# Designing a nanobody against a bacterial MBL fold metallo-hydrolase

Target sequence: MIIHTIHVGITQTNCYVVGCEETHEGVVIDPGGHPQRILKVVEESGLTIRYILNTHCHFDHMGANAEIVAATGAPLALHPAELPMLQARGGAALFGVQVNESPMPDIELEPGQVLKVGTLRFQVLHTPGHSPGSVTFYSEEEGVAFDGDVLFQMGIGRTDLPGGSFDTLMHSIREVLFTMPDETTIYSGHGPKTTVGHEKRSNPWLK

Starting nanobody, numbered sequentially along the chain: QVQLQESGGGLVQPGGSLRLSCAASGTLFRLINLGWYRQAPGKERELVASITAFGGTYYAESVEGRFTISRDNVKNTLYLQMNSLKPEDTAMYYCRDIKGSSWGQGTQVTVSS

Backbone model:
Amino acid sequence: MIIHTIHVGITQTNCYVVGCEETHEGVVIDPGGHPQRILKVVEESGLTIRYILNTHCHFDHMGANAEIVAATGAPLALHPAELPMLQARGGAALFGVQVNESPMPDIELEPGQVLKVGTLRFQVLHTPGHSPGSVTFYSEEEGVAFDGDVLFQMGIGRTDLPGGSFDTLMHSIREVLFTMPDETTIYSGHGPKTTVGHEKRSNPWLK
Amino acid sequence: QVQLQESGGGLVQPGGSLRLSCAASGTLFRLINLGWYRQAPGKERELVASITAFGGTYYAESVEGRFTISRDNVKNTLYLQMNSLKPEDTAMYYCRDIKGSSWGQGTQVTVSS
């Protein structure tokens, strides 16, 4: 599995360019800004983009959707509960930030759906709480998950924005993410990667 | 990316008070949720208090009623007012964005009789 992490936008969102080594098919996860920086990585990687994925549709995860769709022609996929936030430009105005309007998704993700990217398989898991339609893209075979803003190294996603719920987020972490093997690598929407095992033992929000 | 620097720690007697400050650089301060964490020797870090970008607060049970978290979005500064300090409050105190990538150096608070 090829994984490139690109820090984008004013919040330094982790945009992931993920690819199959065998077929050179890939995905772009959470193109939140800096579309030229993202596209340079896609071009240099030699990947054919099969999907543009949003874990959720806050502005810093969707802000470059339009540019990446236009450049790659790849379908945009996200959970339908995120549509109100997507159409409100990810809530950017709440923070005095401007982002381009996103196209509507070509694919509405369903919990339990499997996305195939060459030989890679990503299970779509519903992990709400930070937002109502937050999803995690989980590759059991590769031992990795891209969870957006659910679980961070020593932190958790905020729940104070529209559609957020602390109790829902805690359920998603404990009953979805923490059922994965402890060695599973979590590629978060911000900050460093972590593991399920590390956060079970050490995350101050989860004790 | 926000850079955070803690200050205001020191040695204090039981029942005393301290005010910790966390200075931030960058334009992102008003966008983020912030927390104070502490780590006593031989123990894991724990959340002490947090404050949202909109002013909502949370306190650990052990400090509720004694500590007050606040933020100044004009000065880009997070505060922790610590009153009625106890020896069990002795720790290194850290401020952090709740989704942040790194810990600062922290500021030592020592409460000794």
């Amino acid at each position: 599995m090829i994984i490139h992490t690109i820090h984008v936008g004013i919040t330094q969102t982790n945009c992931y360019v993920v690819g199959c080594e065998e077929t050179h098919e890939g995905v772009v996860i959470d193109p939140g800004g800096h579309p030229q920086r993202i596209l340079k990585v896609v071009e240099e990687s030699g990947l054919t983009i099969r999907y543009i994925l949003n874990t959720h549709c806050h502005f810093d995860h969707m802000g470059a959707n339009a540019e990446i769709v236009a450049a790659t022609g790849a379908p945009l996929a996200l959970h339908p509960a995120e549509l109100p936030m997507l159409q409100a430009r990810g809530g950017a105005a709440l923070f005095g930030v401007q982002v381009n309007e996103s196209p509507m998704p070509d694919i509405e993700l369903e919990p339990g759906q499997v996305l195939k990217v060459g030989t890679l398989r990503f299970q779509v898991l519903h992990t709400p709480g930070h937002s109502p339609g937050s999803v995690t893209f989980y590759s059991e075979e590769e031992g990795v998950a891209f969870d957006g803003d659910v679980l961070f190294q020593m932190g958790i996603g905020r729940t104070d924005l529209p559609g957020g719920s602390f109790d829902t987020l805690m359920h998603s972490i404990r009953e979805v993410l923490f059922t994965m093997p402890d060695e599973t690598t979590i590629y978060s929407g911000h900050g460093p990667k972590t593991t399920v095992g590390h956060e079970k033992r050490s995350n101050p929000w989860l004790k | 990316q926000v850079q955070l620097q803690e200050s205001g720690g020191g040695l204090v007697q039981p029942g005393g008070s301290l005010r910790l400050s966390c200075a931030a650089s960058g334009t992102l301060f008003r966008l983020i949720n912030l927390g104070w964490y502490r780590q006593a020797p031989g123990k894991e870090r724990e959340l002490v208090a947090s404050i949202t970008a909109f002013g909502g607060t949370y306190y650990a049970e052990s400090v509720e009623g004694r500590f007050t978290i606040s933020r100044d979005n004009v000065k880009n500064t997070l505060y922790l007012q610590m009153n009625s300090l106890k020896p069990e409050d002795t720790a290194m105190y850290y401020c952090r964005d709740i989704k942040g990538s790194s810990w600062g150096q922290g500021t030592q608070v020592t409460v000794s009789s």

All structures and outcomes here are computed predictions, and none has been tested experimentally.

## Candidate 1

Problem: What follows from changing the binder's leucine 31 to arginine (CDR1) and phenylalanine 54 to methionine (CDR2)?

Solution: Predicted binding is weaker, and the binder cannot be placed reliably. In the parent sequence, both residues rest against target Phe95, and Phe54 also touches target Leu94, Asp160 and Leu161. Either edit might disturb this largely nonpolar patch.

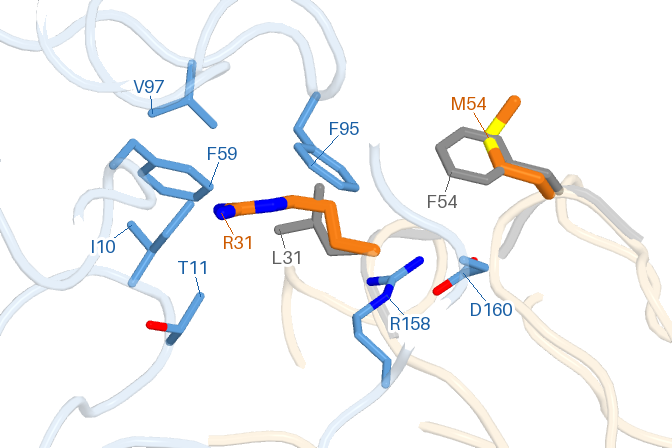
Leucine 31 to arginine and phenylalanine 54 to methionine near Phe95, with old side chains gray, new ones orange and target residues blue. Each close-up shows one of several predicted models, with close polar atoms joined by dashes; only those that persist from model to model count as bonds in the text.

## Candidate 2

Problem: How do isoleucine 32 to glutamate (CDR1) and lysine 99 to phenylalanine (CDR3) fare?

Solution: The pair is predicted to be deleterious, leaving the pose uncertain. Ile32 only grazes target Arg158, while Lys99 lies against target Phe152 and His190. The edits' effects cannot be separated.

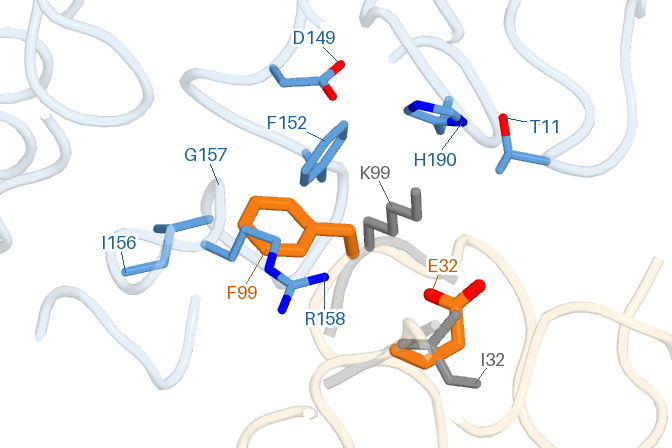
Isoleucine 32 to glutamate and lysine 99 to phenylalanine, with target Phe152, Arg158 and His190.

## Candidate 3

Problem: What does leucine 31 to asparagine do alone?

Solution: Predicted binding is essentially unchanged, so the parent sequence stays. Leu31 touches target Phe95 and hydrogen-bonds through its backbone to target Arg158. Asn31 merely brushes target Trp205 in a different pose, so the two residues are not doing the same job.

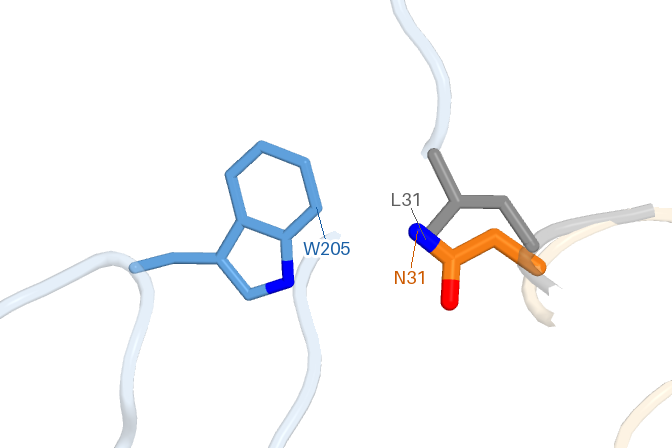
Leucine 31 to asparagine, with target Trp205.

## Candidate 4

Problem: What about asparagine 33 to serine (CDR1) with phenylalanine 54 to glycine?

Solution: This candidate is predicted to bind worse and has no dependable pose. Serine may be too short for Asn33's hydrogen bonds to target Arg158 and Asp160, and glycine cannot replace Phe54's ring.

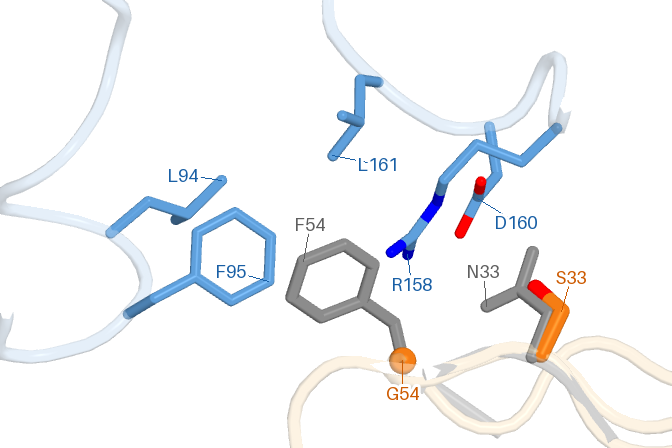
Asparagine 33 to serine and phenylalanine 54 to glycine, with target Phe95, Arg158 and Asp160.

## Candidate 5

Problem: What happens with leucine 31 to phenylalanine and lysine 99 to phenylalanine?

Solution: Predicted binding is reduced, and placement is uncertain. Rings might fit poorly where Leu31 meets target Phe95 or where Lys99 meets target Phe152 and His190.

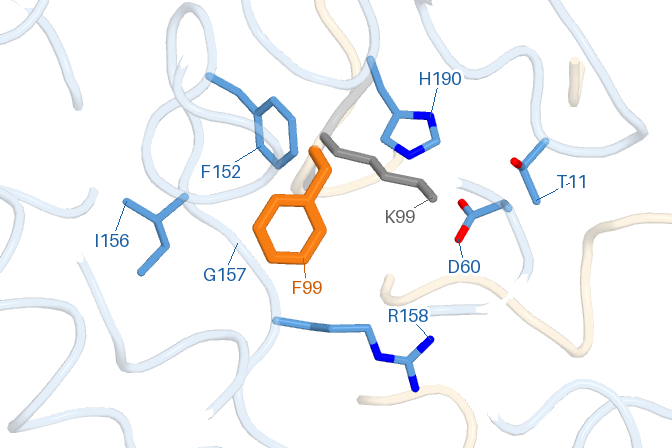
Lysine 99 to phenylalanine, with target Phe152 and His190.

## Candidate 6

Problem: How do leucine 28 to isoleucine (CDR1) and phenylalanine 54 to serine perform?

Solution: The result is a poorer predicted binder without a clear pose. Isoleucine reshapes the side chain touching target Ile10, and serine removes the ring beside target Phe95. Every replacement of Phe54 so far accompanies a setback, though always with a second edit.

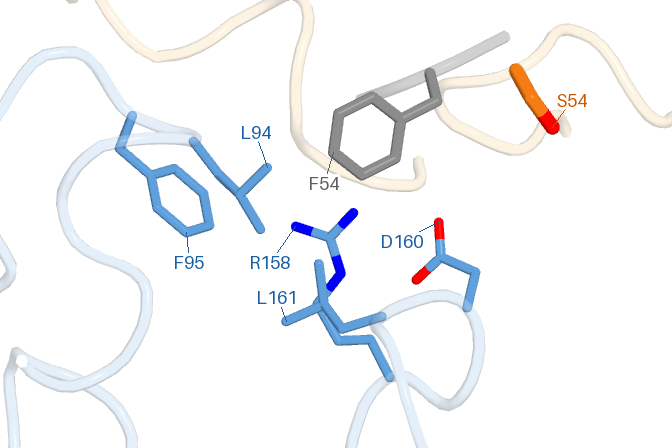
Phenylalanine 54 to serine, with target Leu94, Phe95 and Asp160.

## Candidate 7

Problem: What is the effect of serine 101 to histidine in CDR3?

Solution: The edit is predicted to be deleterious, and no reliable pose emerges. Ser101 only skims target Gln153 and Pro192, perhaps leaving too little room for a ring.

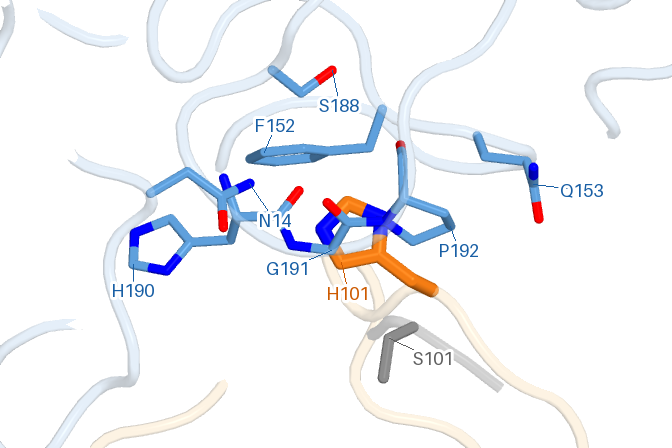
Serine 101 to histidine, with target Gln153 and Pro192.

## Candidate 8

Problem: And serine 101 to asparagine?

Solution: Predicted binding is weaker, again with an uncertain pose. Asparagine is polar like serine but larger, suggesting that size matters beside target Pro192.

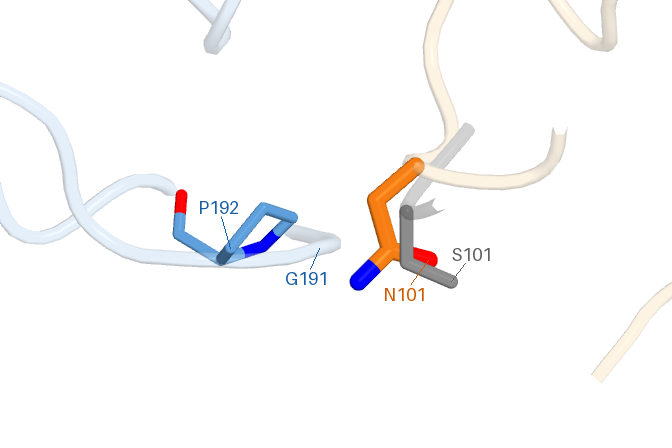
Serine 101 to asparagine, with target Gly191 and Pro192.

## Candidate 9

Problem: How does lysine 99 to leucine fare?

Solution: It is predicted to bind worse and cannot be positioned with confidence. Lys99 lies against target Phe152 and His190, but a purely nonpolar replacement apparently does not suit this site.

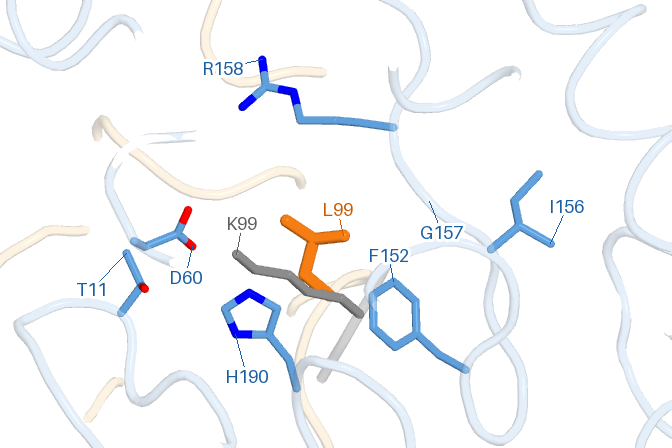
Lysine 99 to leucine, with target Phe152 and His190.

## Candidate 10

Problem: How does lysine 99 to glutamate fare?

Solution: Predicted binding is greatly improved, and this becomes the parent sequence. Glu99 keeps the contact with target Phe152, trades His190 for Gly157 and Arg158, and hydrogen-bonds to the Arg158 backbone. That bond, which leucine and phenylalanine side chains cannot form, plausibly outweighs the like charge of nearby target Asp149.

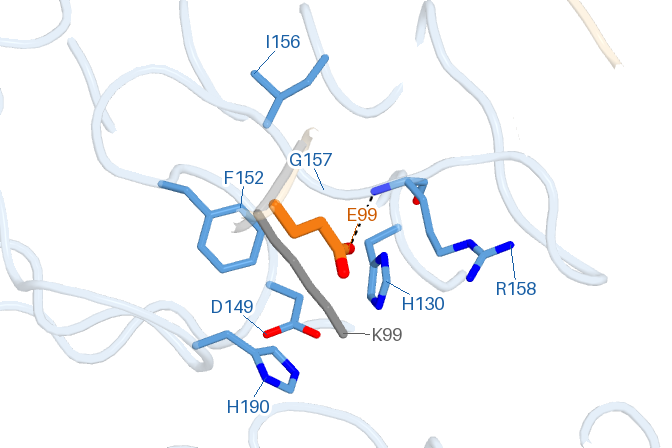
Lysine 99 to glutamate, with target Asp149, Phe152, Gly157 and Arg158.

## Candidate 11

Problem: What does arginine 30 to tryptophan do in CDR1?

Solution: Predicted binding is much weaker. Trp30 presses against target Phe95, which Arg30 now only brushes, but framework Glu44 loses its hydrogen bond to target Ser202. The added bulk may shift the binder, so local packing can carry a distant cost.

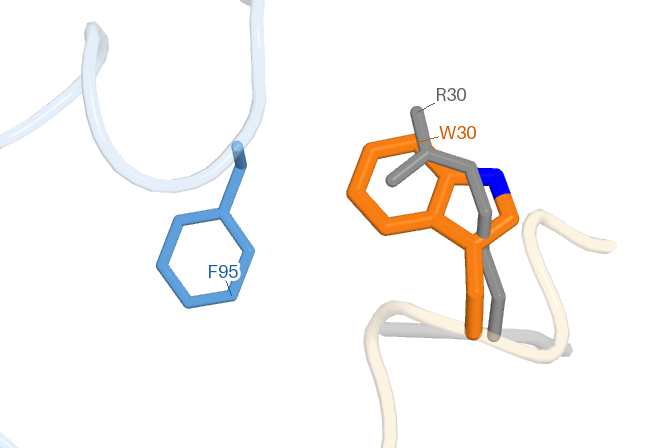
Arginine 30 to tryptophan, with target Phe95.

## Candidate 12

Problem: What comes of serine 50 to leucine in CDR2?

Solution: This is a far poorer predicted binder with no settled pose. Ser50 sits against target Trp205, and leucine probably crowds that large ring.

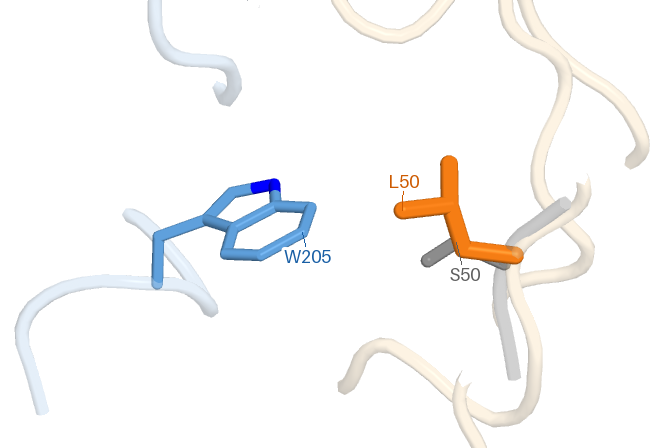
Serine 50 to leucine, with target Trp205.

## Candidate 13

Problem: What about leucine 28 to aspartate with leucine 31 to aspartate?

Solution: The pair is predicted to be strongly deleterious, and the pose is unresolved. The leucines touch target Ile10 and Phe95, respectively, nonpolar partners that would offer little to a charged side chain. Either edit could be responsible.

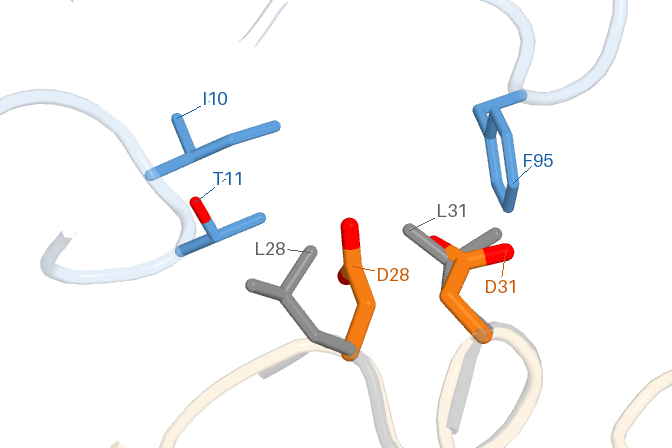
Leucine 28 to aspartate and leucine 31 to aspartate, with target Ile10 and Phe95.

## Candidate 14

Problem: How do isoleucine 98 to valine and serine 101 to glycine perform in CDR3?

Solution: They are predicted to be beneficial together and enter the parent sequence. Ile98 touches target Arg158 and Trp205, whereas Val98 keeps Trp205 and forms a backbone-to-backbone hydrogen bond with target Ile156. Gly101 gives up serine's contact with target Pro192. Smaller residues may let the loop settle closer, though neither edit is tested alone.

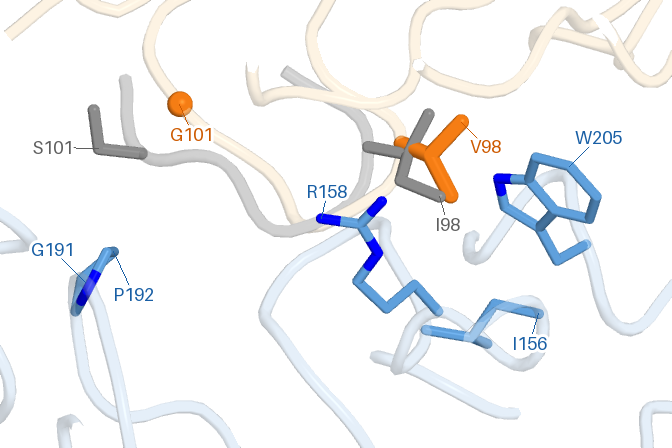
Isoleucine 98 to valine and serine 101 to glycine, with target Ile156, Pro192 and Trp205.

## Candidate 15

Problem: What follows from isoleucine 32 to leucine with asparagine 33 to tyrosine?

Solution: Predicted binding is stronger, and both edits are carried forward. Tyr33 lies against target Arg158 and Asp160 without Asn33's hydrogen bonds, while position 32 has no steady contact before or after. Binder Ala53 gains a backbone hydrogen bond to Asp160, and Val98 gains packing against target Ile156 and Arg158. The broad ring may improve the fit, but Leu32 could contribute indirectly.

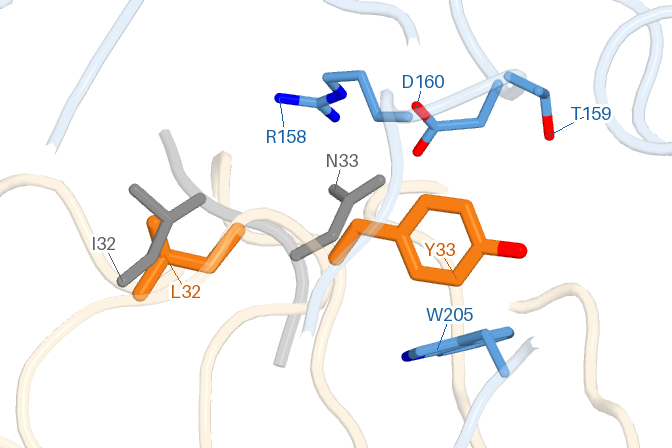
Isoleucine 32 to leucine and asparagine 33 to tyrosine, with target Arg158 and Asp160.

## Candidate 16

Problem: What is the effect of threonine 52 to isoleucine in CDR2?

Solution: The candidate is predicted to bind much worse. Both residues touch target Asp160, but binder Phe54 loses its contact there, while Tyr33 gains one with target Trp205. A larger side chain lacking threonine's hydroxyl may suit the aspartate poorly, though the contacts hardly explain so large a drop.

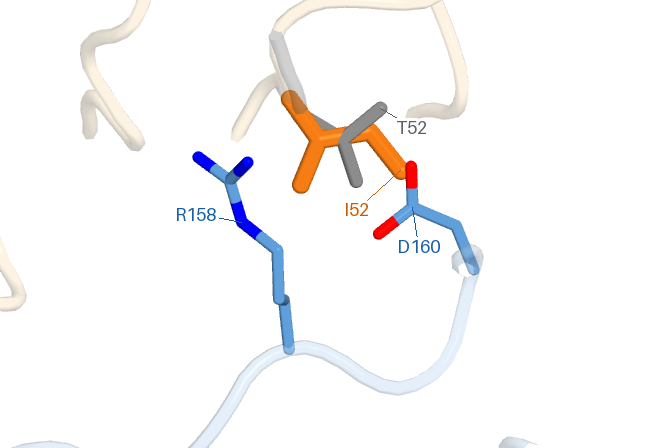
Threonine 52 to isoleucine, with target Arg158 and Asp160.

## Candidate 17

Problem: How do alanine 53 to serine and glycine 56 to isoleucine fare in CDR2?

Solution: Predicted binding is sharply reduced. Position 53 swaps its backbone bond to target Asp160 for a hydrogen bond to target Arg158, and position 56 still has no steady contact. Binder Leu28 and Phe54 gain packing on target Ile10 and Leu161. However, framework Tyr37 and Leu47 lose packing on target Trp205 and Pro204, respectively, and Glu44 loses its bond to target Ser202, suggesting that the binder tilts.

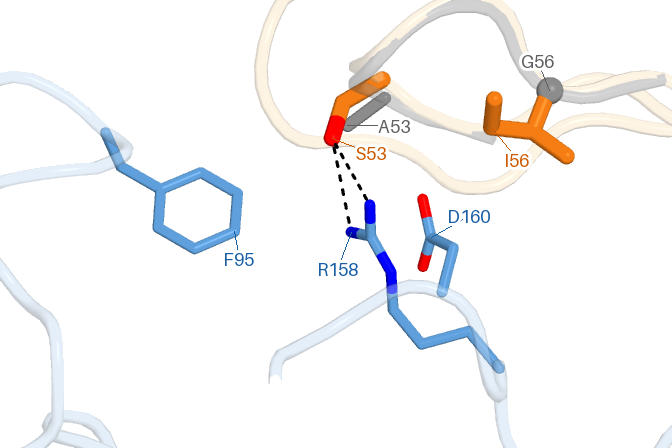
Alanine 53 to serine and glycine 56 to isoleucine, with target Arg158 and Asp160.

## What this target wants

Candidate 15 is the best overall, with a confidently modelled interface and far stronger predicted binding than the start. It carries Leu32, Tyr33, Val98, Glu99 and Gly101.

Final sequence: QVQLQESGGGLVQPGGSLRLSCAASGTLFRLLYLGWYRQAPGKERELVASITAFGGTYYAESVEGRFTISRDNVKNTLYLQMNSLKPEDTAMYYCRDVEGGSWGQGTQVTVSS

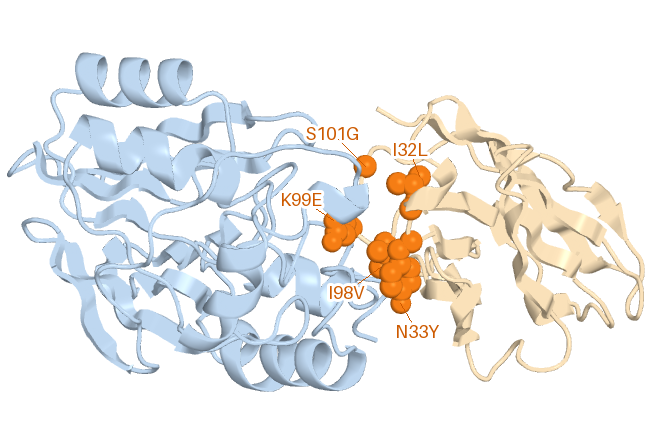
The final complex, with the target pale blue, the binder pale orange and changed side chains as orange spheres.

The predictions favor a close fit along the target loop from Phe152 to Asp160. In the binder's CDR3, that means glutamate at 99 to bond with the target backbone, and compact Val98 paired with Gly101. Binder Arg96 adds backbone bonds to target Gln153 and Met154, and Trp103 covers Met154. Around target Arg158 and Asp160, the favored binder set is aromatic Tyr33 and Phe54 with small Thr52 and Ala53, while nonpolar Leu31 meets target Phe95.

A second anchor surrounds target Pro204 and Trp205, held by the binder's aromatic Tyr37, nonpolar Leu47 and small Ser50, with polar Glu44 bonding to target Ser202.

The predictions argue against extra bulk at binder positions 30, 50, 52 and 101, nonpolar residues at 99, paired aspartates at 28 and 31, and local gains that loosen the framework's hold on the target.